The site on this serine/threonine protein kinase from Frankiaceae poses a problem of mixed chemistry. Its strands and loops set tryptophans and cysteines beside charged side chains and a run of small, polar residues. A binder has to cover the nonpolar surface while replacing the hydrogen bonds that the polar groups would otherwise make with water.

The target sequence is: MAAPAPAPTSAAAPAAKPNPYTATQVCGSGYSQIDRHSLGSAMIYLLYDGSRNCVVTLKSGSGVGVAQAMGAWVQVEGSSTRQSDTGSFQYYAGPVYVTAPGKCVKWGGSHAGSTWTSGWEHCG

The starting binder is an antibody Fv: VH: QVQLVQSGAEVKKPGASVKVSCKASGYNLTDKFMHWVRQAPGQGLEWMGETIIGDGFITYNEKFKGKATMTRDTSTSTAYMELSSLRSEDTAVYYCTIFLDEETDEDYWGQGTLVTVSS VL: DIVMTQTPLSLSVTPGQPASISCRSSQSLVTSSGTNFLEWYLQKPGQSPKLLIYKASNLFSGVPDRFSGSGSGTGFTLKISRVEAEDVGVYYCFQDLREPYTFGGGTKLEIK

A model of the two together, with the target as the first chain:
Amino acid sequence: MAAPAPAPTSAAAPAAKPNPYTATQVCGSGYSQIDRHSLGSAMIYLLYDGSRNCVVTLKSGSGVGVAQAMGAWVQVEGSSTRQSDTGSFQYYAGPVYVTAPGKCVKWGGSHAGSTWTSGWEHCG
Amino acid sequence: QVQLVQSGAEVKKPGASVKVSCKASGYNLTDKFMHWVRQAPGQGLEWMGETIIGDGFITYNEKFKGKATMTRDTSTSTAYMELSSLRSEDTAVYYCTIFLDEETDEDYWGQGTLVTVSS
Amino acid sequence: DIVMTQTPLSLSVTPGQPASISCRSSQSLVTSSGTNFLEWYLQKPGQSPKLLIYKASNLFSGVPDRFSGSGSGTGFTLKISRVEAEDVGVYYCFQDLREPYTFGGGTKLEIK
């Protein structure tokens, strides 16, 4: 998949506008979703490829294509390896990656003032 | 050795605001969480929230949402916490800390900043 | 929110005698890997908190080995095998498993 996607097309209908990206496209084709958390207008996804965890926050609904504050992040237990991506985005924040063999991760994201962070989980 | 140095004590009237600073010296903290902890006089410790200094990711304890605003300046390795609409119950010592990082064997706290709100 | 309850609220200890402080959490602090996200801090009079024990039982660097931590899940204990004058202060348990992170109410240790 090409990294920078073209801008959304011209006319918007009132029907739900799907995000042109999926979490797997953003994280990479070897990643499978292992968890998610809704922010209402966006979804935070946690994916895994057998080696690395990846976090992405994807917009949903009518905000897709509108630049808004968003964030995604992931942290490994006991490590200085902390990855985050925060800014004004049209479609998604992330991807952010960590390698956590046998260790817990803490993951989260934000969109338009809503923020969520997990506890330490997925410890394997 | 890393030190977290906080701004000096403040005395404020109700309704005012205050901005407390926490500066790291001799250390790159851009990928670490900076936390703020409150201690009212004679009382225990309360976690207020955290930010990642490098990109400004912020999580607030809901109790302090709307009261506290956390910011930072990455070029000076400085975190800030502003308290708005001060009331007497906001009188407390405010600490910054990075908590334990097991890889570097570091657990640093600022010296604390006393904010006194009195009529 | 995870509520952390410490007992006793205070204790007076003769120098050289042992001390024991309990902390209970309203939710389990152990993960599937067996890690407990529970710390112990000491705040000496007029000072910032200082880490003693992390992940329930690991002694932080520079902390005397007369301090030890034990427990898992919802119940934790800090022990001091022989209390010294420098151990005076308020002891806090702290969970960093899940936000908002929370401290116990504190246990004041005094010398008598």

Binder residues are marked HC for the heavy chain or LC for the light chain, and unmarked residues belong to the target. Numbering runs sequentially along each chain and follows no antibody scheme. Every structure and every change in binding described here comes from computation, not measurement.

The starting design is the first baseline. Its heavy chain places HC F33 against Q75 and R82, and HC F57 against W73 and T115. In the light chain, LC F37 lies against E77, C104 and W120, while LC K55 forms a salt bridge with E77.

Following HC K32Y, predicted binding to the target is enhanced. The lysine, in CDR-H1, only grazes S80, whereas the tyrosine rests against both S80 and T81. HC L100 also gains a backbone hydrogen bond to S80. A broad ring probably gives this loop of small residues a better surface to settle on than a flexible, charged chain does. The edit enters the baseline.

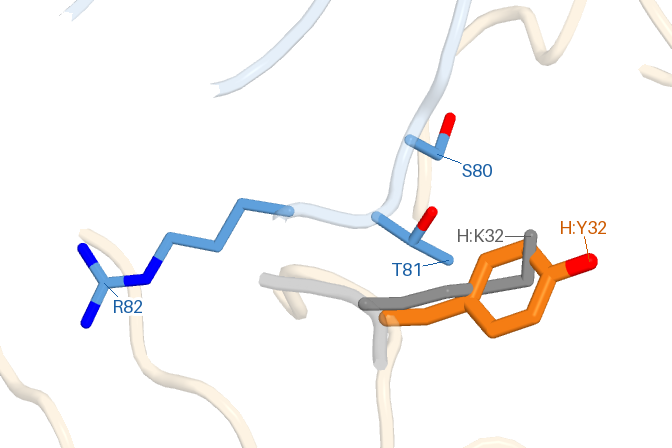
HC K32Y is shown with S80, T81 and R82, with the old side chain in gray, the new one in orange and target residues in blue. In every panel, a dashed line is a polar contact in that particular model; the text goes by what most predictions agree on, which may be fewer bonds.

When it comes to HC E103D/LC S33N, modelled binding gets better. In CDR-H3, the shortened acid stays at the margin, brushing S79 as well as G78. In CDR-L1, the asparagine keeps the serine's contact with C123 and adds hydrogen bonds to E77 and the backbone of G102. Elsewhere, HC D55 gains a salt bridge with R82. The amide's longer reach is a plausible source of the improvement, but neither edit is tested alone. Both are carried forward.

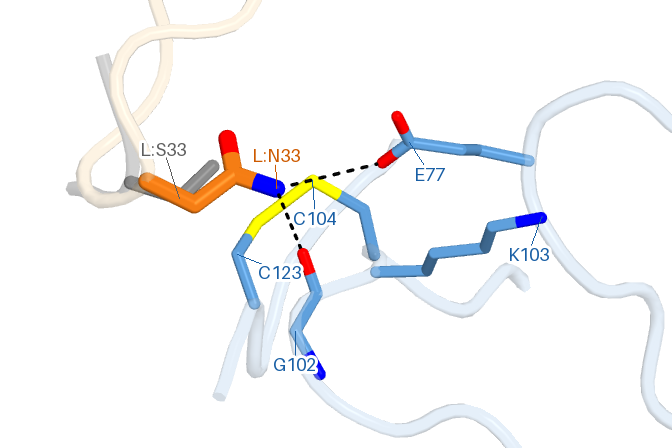
LC S33N is shown with E77, G102, K103, C104 and C123.

Should HC F33V be made, recognition of the target is expected to improve. This CDR-H1 position gives up its contact with Q75 but still lies against R82 and keeps its main-chain hydrogen bond with S80. Around it, R82 changes partners: it leaves HC D55 and HC F57, forms a salt bridge with HC E50, and pairs its backbone with that of HC D31, which now also meets T81. The smaller nonpolar side chain seems to let the target loop seat more closely. The valine joins the baseline.

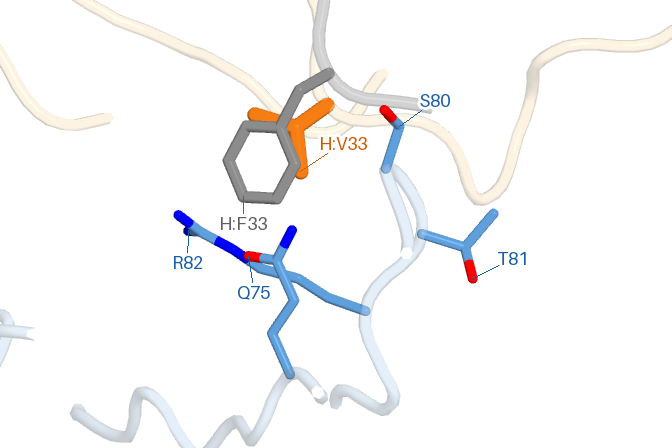
HC F33V is shown with Q75, S80, T81 and R82.

Next to the baseline, the HC N28T/LC L97D variant is predicted to bind about equally well. Neither residue at HC 28, in CDR-H1, makes a lasting contact. In CDR-L3, the leucine's packing and main-chain bond with W120 give way to a backbone hydrogen bond to K106. HC I52 and HC F57 pick up contacts with S84 and T86 respectively, while LC N33 lets go of G102 and LC E99 of T117. Gains and losses may cancel, and neither edit is kept.

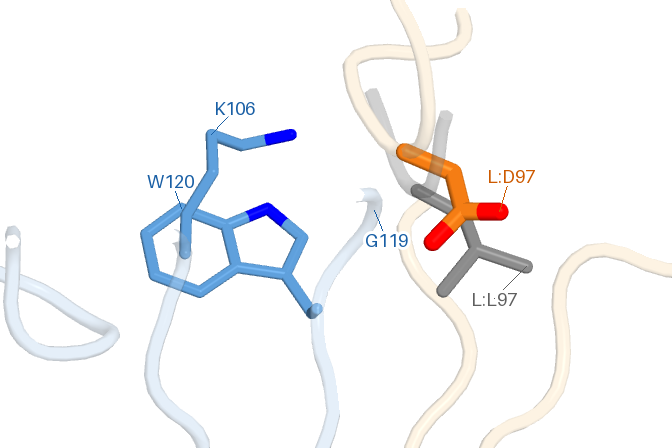
LC L97D is shown with K106, G119 and W120.

Following HC I52T/LC L97R, computed binding is reduced. The isoleucine in CDR-H2 sits against R82, which the threonine scarcely reaches. The arginine bonds to the backbone of W120 but lacks the leucine's packing there, and LC R98 loses G119. New salt bridges from HC E50 and LC E99 to K106 do not make up the difference. Since the previous variant sheds the same W120 packing without a net cost, the thinner cover on R82 or the added positive charge may matter more, though the pair cannot be separated. The baseline stands.

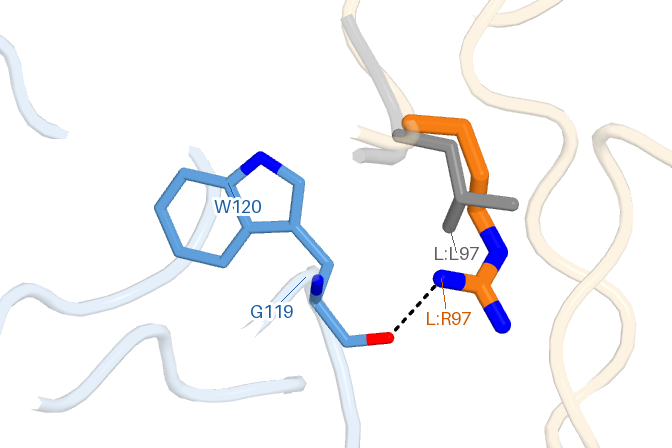
LC L97R is shown with G119 and W120.

With HC T59L/HC L100V, predicted binding stays about where it was. In CDR-H2, the threonine skims T115 and T117, and the leucine makes fuller contact with T115. HC 100, in CDR-H3, bonds to S80 through its backbone, which valine supplies just as leucine does. LC E99 gains a salt bridge with K106, yet the added contacts bring no clear benefit, and the edits are left behind.

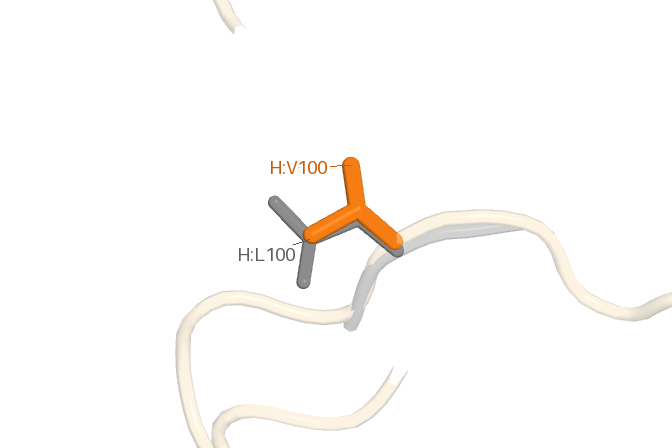
HC L100V is shown, with no target residue close enough to draw.

If HC I53G is made, recognition is expected to continue essentially unaltered. Neither isoleucine nor glycine holds a steady contact from this CDR-H2 position, which may explain why the side chain is dispensable. Elsewhere, LC T35 settles against E77, while the bond from HC D55 to S84 and the CDR-L3 contacts with G119 and T117 lapse. The baseline retains isoleucine.

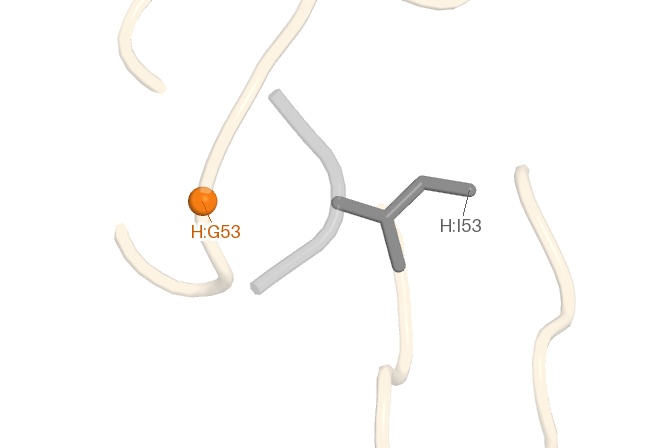
HC I53G is shown with the old binder laid onto the new pose and no target residue near enough to draw.

Compared with the baseline, the LC T35I variant binds about as well in the model. The threonine hydroxyl in CDR-L1 hydrogen-bonds to E77, whereas isoleucine cannot and makes only glancing contact. The bond is probably expendable because E77 has other polar partners in LC N33 and LC K55. The edit is not adopted.

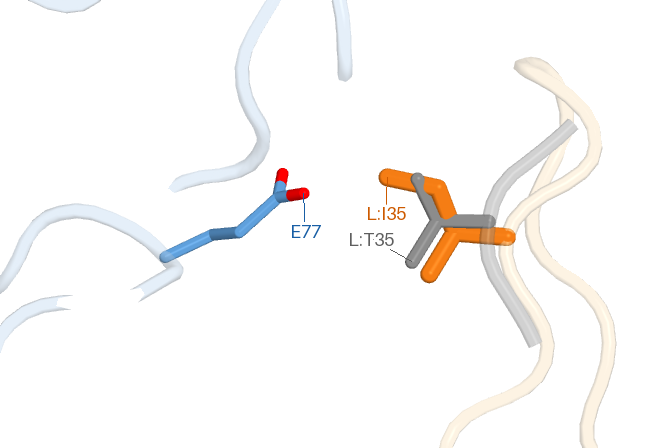
LC T35I is shown with E77.

Following HC L100F, predicted binding is much the same. The backbone hydrogen bond from this CDR-H3 residue to S80 persists. Leucine, valine and phenylalanine all provide it, which suggests that the position serves through its main chain and accepts nonpolar side chains of quite different sizes. Leucine stays in the baseline.

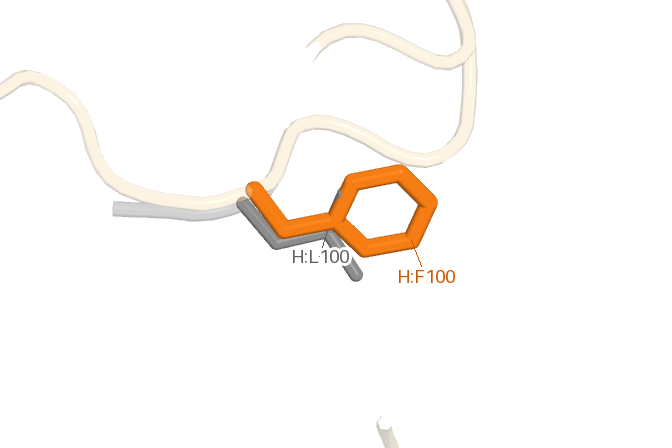
HC L100F is shown, with no target residue within drawing range.

As for HC E102H, modelled binding gets worse. Both residues lie against G78 and share a main-chain hydrogen bond with it. Their CDR-H3 neighbor HC D101 gains a bond to the backbone of S80, and LC E99 loses T117, as it also does in neutral variants. These contacts do not explain the decline. Removal of the negative charge may play a part, and the glutamate is retained.

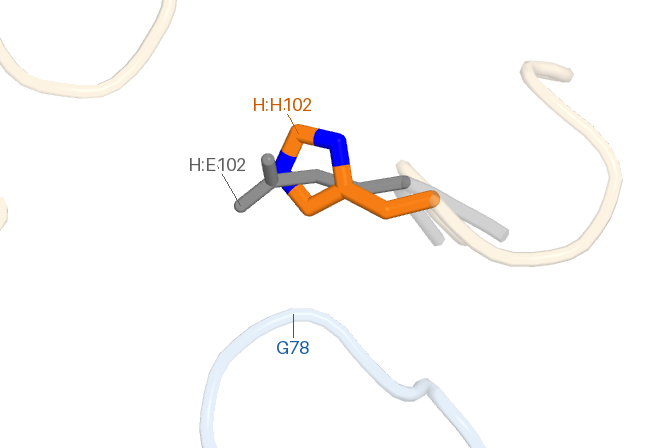
HC E102H is shown with G78.

Should HC V33H/LC F37W be made, recognition is predicted to deteriorate sharply. In the baseline, the CDR-H1 valine engages S80 and R82, and the CDR-L1 phenylalanine covers E77, C104 and W120. The variant cannot be placed reliably on the target, so its contacts are unknown. Both edits enlarge side chains within the interface, but this result alone cannot apportion the damage. Neither is kept.

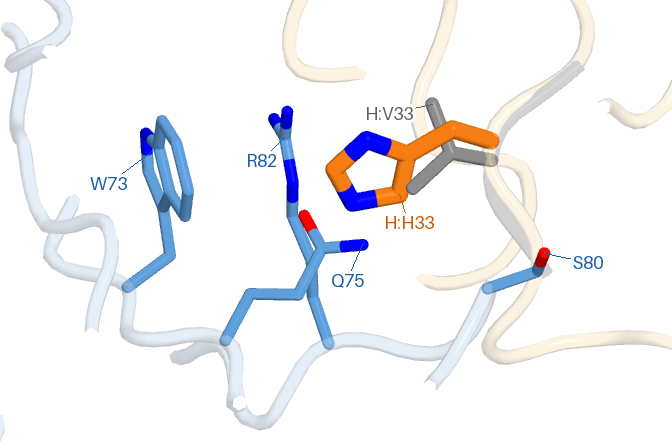
HC V33H is shown with W73, Q75, S80 and R82, with the variant laid onto the earlier design's pose.

Next to the baseline, the variant with HC V33H alone is predicted to bind far worse. Histidine preserves the valine's contacts with S80 and R82, but the surrounding hydrogen bonds fray: HC D31 loses its bond with R82, HC D55 with T86, and HC I98 with S80, although HC D101 gains one to S80. Size is unlikely to be the whole cause, since the larger phenylalanine carries a milder penalty. A ring that is also polar probably fits this spot especially poorly. This edit suffices for a large loss, leaving the effect of LC F37W unresolved, and valine remains.

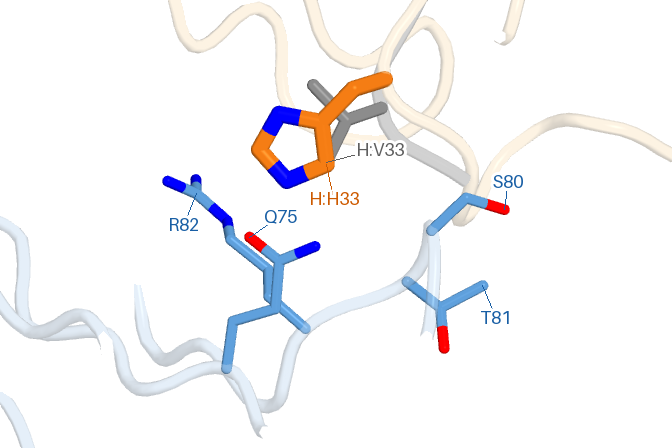
HC V33H is shown with Q75, S80, T81 and R82.

Following HC I58K, computed binding is little changed. Either side chain merely brushes T115 from CDR-H2, and the only loss is the contact of LC E99 with T117. The position appears peripheral enough to accept a charge without making use of it. The baseline is unchanged.

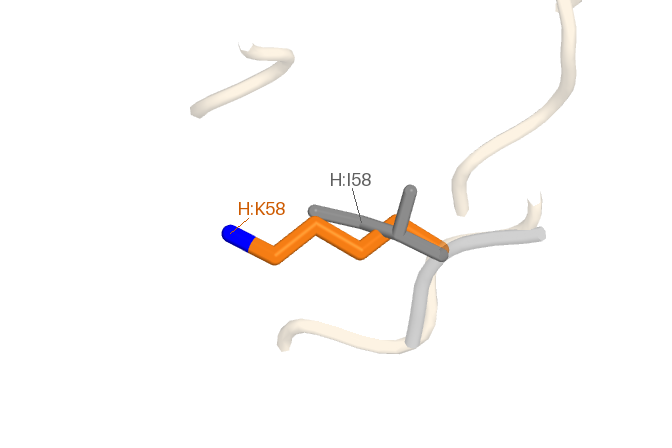
HC I58K is shown, with no target residue close enough to include.

When it comes to LC T31L, predicted binding gets worse. Threonine and leucine both nestle against C104, W120 and C123 from CDR-L1, and LC T35 even adds packing against E77, so the contacts offer no direct explanation. The space may suit a compact side chain, or the hydroxyl may help to shape the binder's loop. Threonine is kept.

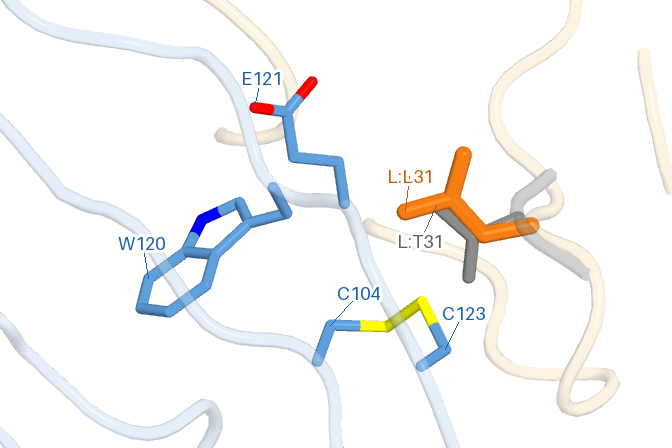
LC T31L is shown with C104, W120, E121 and C123.

Should HC D31N be made, recognition is expected to continue much as before. Like the aspartate, the asparagine in CDR-H1 leans on T81 and pairs its backbone with that of R82. Neither interaction requires a charge, which is probably why the similarly shaped amide serves as well. The edit is not carried forward.

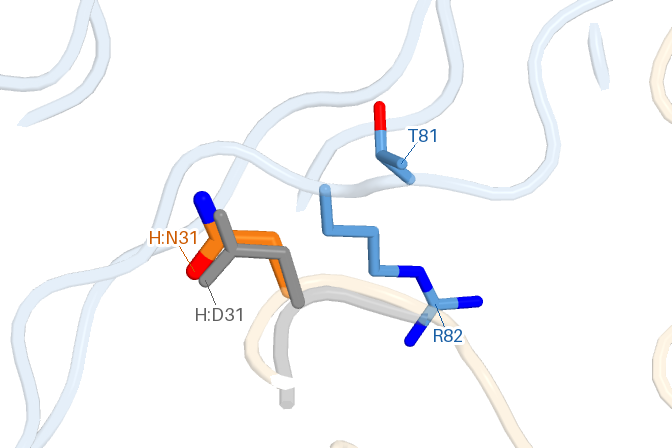
HC D31N is shown with T81 and R82.

The best design overall carries HC K32Y/F33V/E103D and LC S33N. It is predicted to bind far better than the starting Fv, and its interface is modelled with confidence.

Its sequence is: VH: QVQLVQSGAEVKKPGASVKVSCKASGYNLTDYVMHWVRQAPGQGLEWMGETIIGDGFITYNEKFKGKATMTRDTSTSTAYMELSSLRSEDTAVYYCTIFLDEDTDEDYWGQGTLVTVSS VL: DIVMTQTPLSLSVTPGQPASISCRSSQSLVTSNGTNFLEWYLQKPGQSPKLLIYKASNLFSGVPDRFSGSGSGTGFTLKISRVEAEDVGVYYCFQDLREPYTFGGGTKLEIK

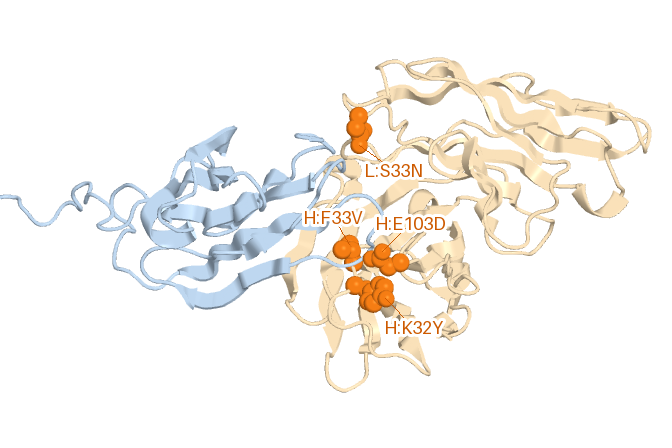
The whole final complex is shown with the target in pale blue, the binder in pale orange and the side chains that differ from the start as orange spheres.

The predictions favor a binder that fits closely around the target loop from G78 to R82. That means tyrosine over lysine at HC 32 and a small nonpolar side chain at HC 33, with HC E50 and HC I52 attending to R82. Much of the hydrogen bonding here runs through the binder's backbone, and two of the positions involved, HC 31 and HC 100, tolerate the substitutions tried.

On the light chain, the favored arrangement places a compact threonine at LC 31 and phenylalanine at LC 37 against C104 and W120, with LC N33 and LC K55 as polar partners for E77. The asparagine's benefit is seen only together with HC E103D.

The predictions argue against a ring at HC 33, histidine above all, and against histidine at HC 102, leucine at LC 31 and the HC I52T/LC L97R pair. They show no gain from the edits tried at the fringe of CDR-H2, or from variants that add salt bridges to K106.